Researcher: The target is bacterial thioredoxin: MVQLTRENFDEEVTEAVGRVLVDFWGPGCGPCRVMESVLEAVAARHPEVKVAQLDVAEHPDIAWAFRIVSVPTLLLFRDGVPVGEIVGAVPASRVEKLLAAA

The starting binder is a nanobody: QVQLQESGGGLVQAGESLRLSCAASGGTESIGVMGWFRQAPGKEREFVASILRNLPARYAMDFVKGRFTISRDNSKNTLYLQMNSLKPEDTAVYYCAAHIQDQGYNSGEFADYWGQGTQVTVSS

Where do they meet?

Modeller: Numbering runs sequentially along each chain. Binder V33, F37, F47, S50, A97 and H99 surround W64 on a target helix. CDR3 engages R67 in a target loop, and CDR2 reaches target V69 and S70. All structures and outcomes here are computed predictions, not measurements.

Researcher: Binder H99 in CDR3 packs against and hydrogen-bonds to target W64 and R67. True or false: H99->F strengthens binding.

Modeller: False; predicted binding is essentially unchanged, so the start remains our baseline, the best design so far. Phenylalanine keeps the packing without those hydrogen bonds, suggesting they are dispensable.

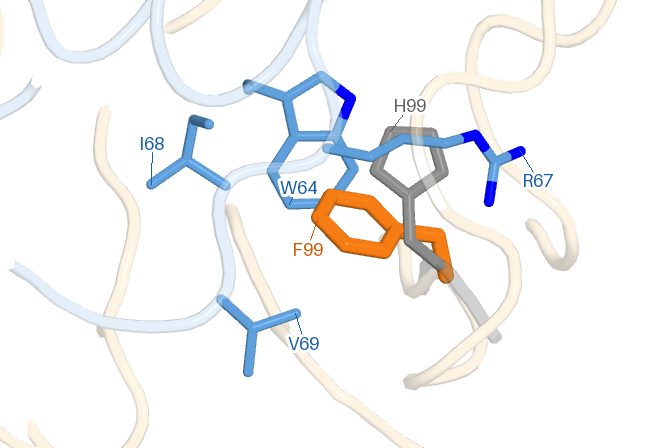
H99->F beside target W64 and R67, with the old side chain gray, the new one orange and target residues blue. Dashes in these pictures mark polar contacts in a single prediction; a bond that most other predictions lack is treated as absent in the text.

Researcher: Binder S107 has no steady target contact. Does S107->G impair binding?

Modeller: No; modelled binding is left intact, without a gain. Glycine makes no steady contact either.

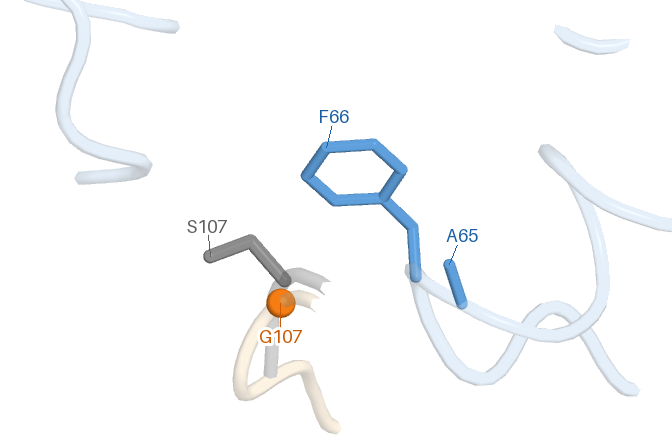
S107->G near target A65 and F66.

Researcher: Binder V33 in CDR1 rests against target W64. What would you anticipate from V33->I?

Modeller: A predicted improvement, making this the baseline. Isoleucine touches both target W64 and V69, its extra carbon probably filling a hydrophobic gap. Binder S107 also gains a hydrogen bond to target R67.

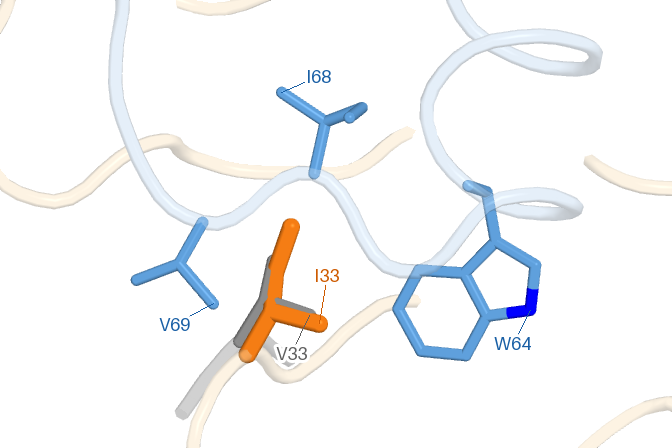
V33->I beside target W64 and V69.

Researcher: Binder L55 in CDR2 contacts target C29 and V71, while H99 holds target W64 and R67. True or false: L55->R with H99->T strengthens binding.

Modeller: False; predicted binding is far weaker. No reliable pose emerges, so contacts cannot explain it, and neither mutation can be blamed alone.

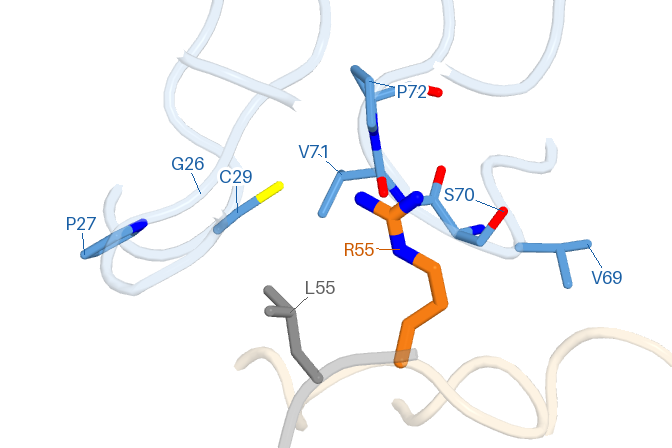
L55->R overlaid on the baseline pose, near target C29 and V71.

Researcher: Binder M34 in CDR1 only grazes target W64. Does M34->E impair binding?

Modeller: No; computed binding is about the same, and the baseline stays. Glutamate is equally peripheral, which may explain the tolerance, although some CDR2 contacts with target V69 and V71 disappear.

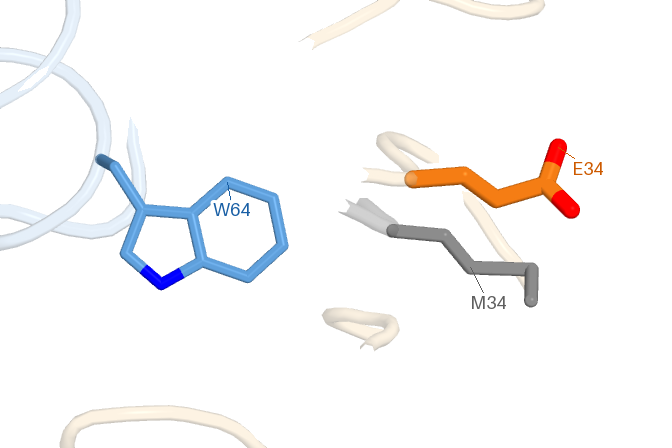
M34->E near target W64.

Researcher: Binder D112 in CDR3 forms a salt bridge with target R67. What would you expect from D112->T?

Modeller: A large predicted decline. Threonine merely brushes target W64, and binder H99 loses its hydrogen bond to target R67. Binder F110 now leans on that arginine, but apparently cannot replace a negative partner.

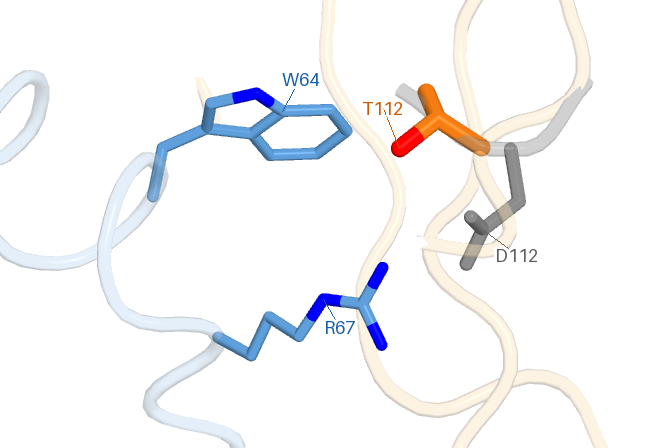
D112->T beside target W64 and R67.

Researcher: Binder M34 skims target W64, and H99 hydrogen-bonds to target W64 and R67. True or false: M34->E with H99->I strengthens binding.

Modeller: True, predicted binding improves, and both mutations join the baseline. I99 packs against target W64 and R67 without hydrogen bonds. Binder Y105 gains packing on target V83 and G84 and a hydrogen bond to the V83 backbone, while CDR2 loses some contacts. Since M34->E alone is neutral, H99->I seems necessary, though the two may cooperate. Isoleucine may fit this nonpolar surface better than flat histidine or phenylalanine.

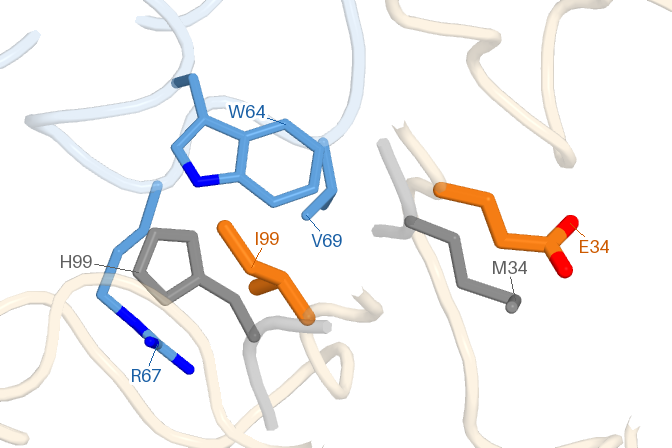
H99->I and M34->E near target W64, R67 and V69.

Researcher: Binder G32 in CDR1 scarcely reaches target V69. Does G32->R impair binding?

Modeller: No; predicted binding holds level, so G32 stays. Arginine lies against target V69, but binder G104 and Y105 lose hydrogen bonds to the target, perhaps cancelling the gain.

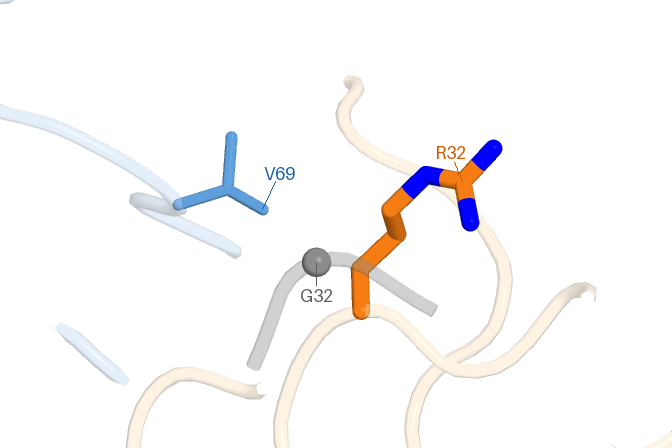
G32->R beside target V69.

Researcher: In CDR3, binder I100 grazes target R67. Binder F110 touches target A65, and its backbone hydrogen-bonds to target W64. What would you anticipate from I100->L with F110->A?

Modeller: Essentially no predicted change, so neither is kept. L100 remains marginal, and A110 loses the packing but retains the backbone bond, suggesting the ring contributes little.

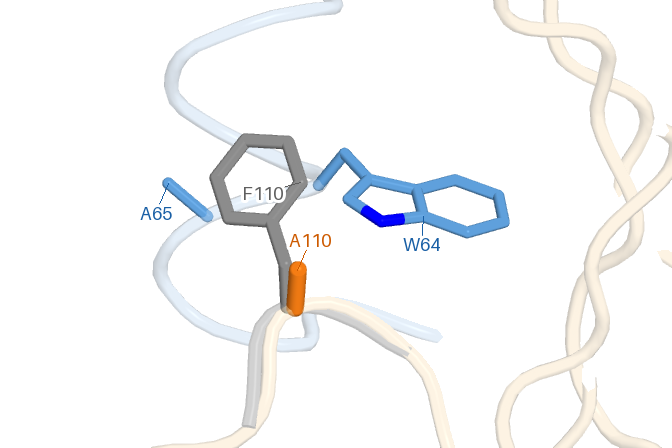
F110->A beside target W64 and A65.

Researcher: Binder L55 now only brushes target V71. True or false: L55->Y strengthens binding.

Modeller: False; modelled binding is essentially unchanged. Tyrosine does settle against target V71, but that contact seems to add little.

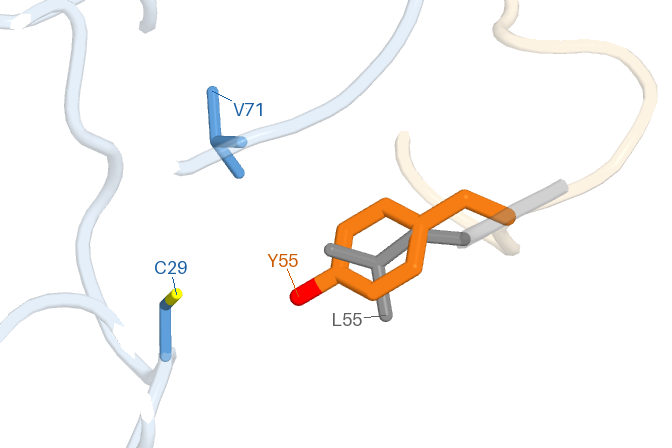
L55->Y near target C29 and V71.

Researcher: Binder I100 lightly touches target R67, which pairs with binder D112. Does I100->Y with D112->S impair binding?

Modeller: Yes, binding is predicted to weaken. Y100 hardly reaches target V69, and S112 only skims target W64. The lost salt bridge is the likely cause, given D112->T, though this pair does not isolate it. Binder S107 and F110 also lose hydrogen bonds.

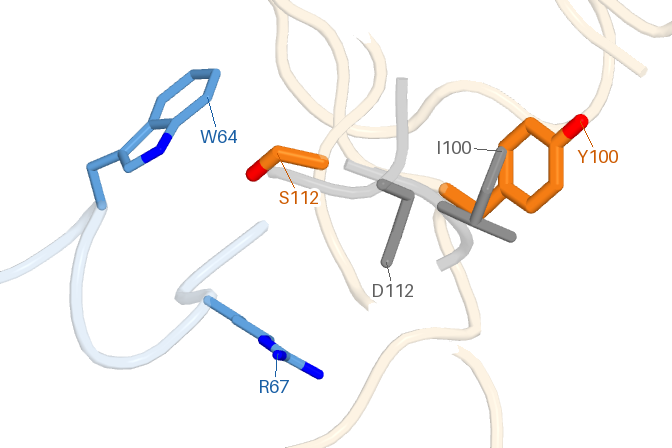
D112->S and I100->Y near target W64 and R67.

Researcher: Binder E109 grazes target R67, while F110 contacts target W64 and A65. What would you expect from E109->P with F110->I?

Modeller: Essentially no computed change, so the baseline stands. P109 stays marginal, and I110 keeps the backbone bond to target W64, which apparently tolerates different side chains.

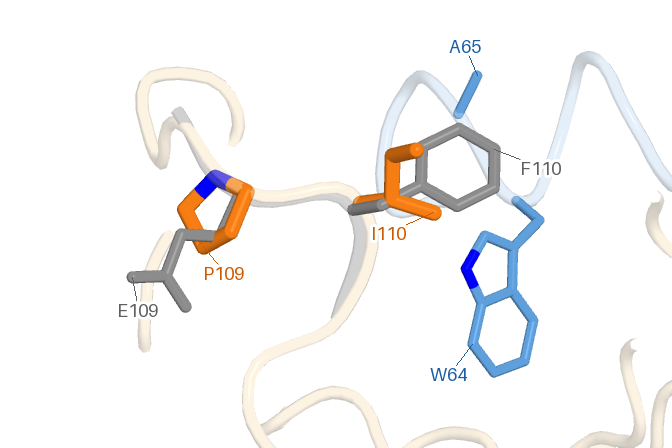
F110->I and E109->P near target W64 and A65.

Researcher: Back to binder G32, at the fringe of target V69. True or false: G32->F strengthens binding.

Modeller: False; predicted binding is far weaker, with no dependable pose to inspect. Arginine is tolerated here, so the trouble may be a rigid ring that cannot bend away, more than size alone.

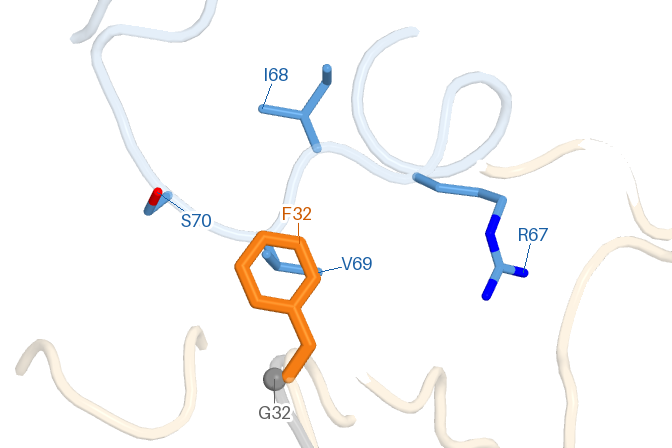
G32->F overlaid on the baseline pose, near target R67 and V69.

Researcher: Binder L52 in CDR2 sits against target V69. Does L52->D impair binding?

Modeller: Yes, severely, according to the prediction. The pose is uncertain, but placing a charge against a hydrophobic valine would plausibly be costly.

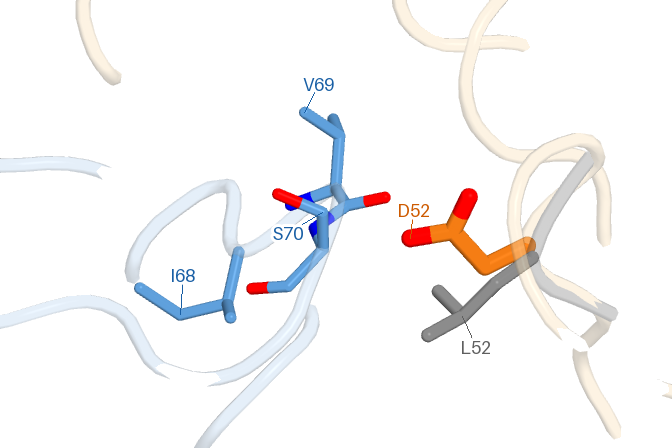
L52->D overlaid on the baseline pose, near target V69 and S70.

Researcher: Binder I33 contacts target W64 and V69. What would you anticipate from I33->F?

Modeller: A large predicted decline. Phenylalanine keeps both contacts and adds target I68, while binder S107 loses its hydrogen bond to target R67. That hardly explains so large a drop; the ring may overfill the space.

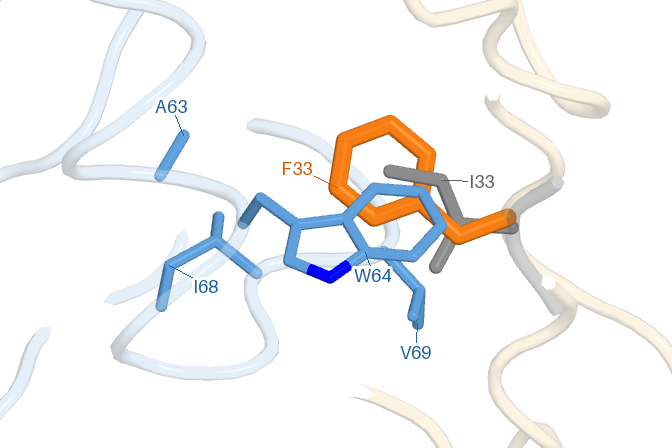
I33->F beside target W64, I68 and V69.

Researcher: The baseline still has I33 against target W64 and V69. True or false: the reversal I33->V strengthens binding.

Modeller: True, predicted binding improves, and this variant becomes the baseline. Valine keeps both contacts, and binder I99 now reaches target V69. The earlier preference for I33 comes with H99 and M34 present. With I99 sharing the space, the smaller neighbour probably fits better.

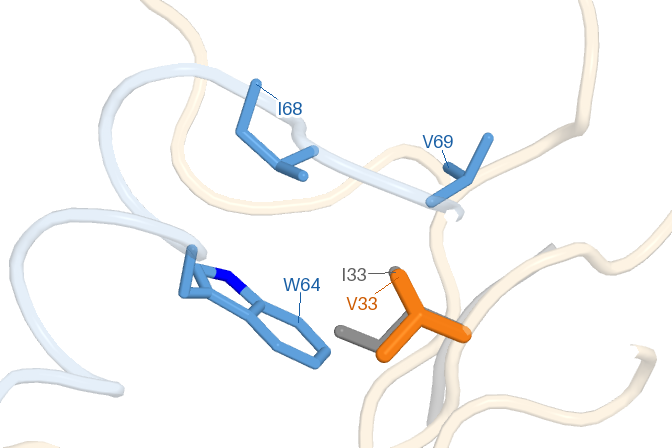
I33->V beside target W64, I68 and V69.

Researcher: Which design is best overall?

Modeller: That last variant: QVQLQESGGGLVQAGESLRLSCAASGGTESIGVEGWFRQAPGKEREFVASILRNLPARYAMDFVKGRFTISRDNSKNTLYLQMNSLKPEDTAVYYCAAIIQDQGYNSGEFADYWGQGTQVTVSS

It differs from the start only by M34->E and H99->I, yet is predicted to bind far better, with a confidently modelled interface.

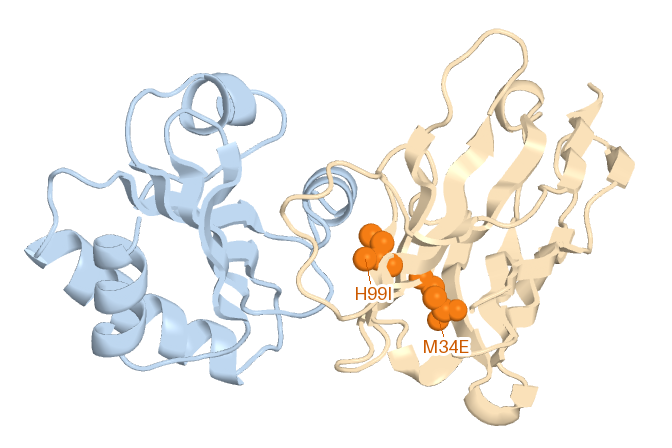
The final complex, with the target pale blue, the binder pale orange, and binder E34 and I99 as orange spheres.

Researcher: What does this target want from a binder?

Modeller: The predictions favor a snug, largely hydrophobic surround for target W64 and V69, with moderate aliphatic side chains at binder 33, 52 and 99. Positions 33 and 99 are best chosen together, with V33 and I99 the preferred pair among those tried. They also favor a negative charge at binder 112, facing target R67.

Binder F37, F47, Y59 and M61 cover the target's helix and adjoining loop, and binder Y105 lies on its strands, though no mutation probes these positions. Binder 34, 107, 109 and 110 appear more forgiving. The predictions argue against removing the charge at binder 112, putting aspartate at 52, placing phenylalanine at 32 or 33, or combining R55 with T99.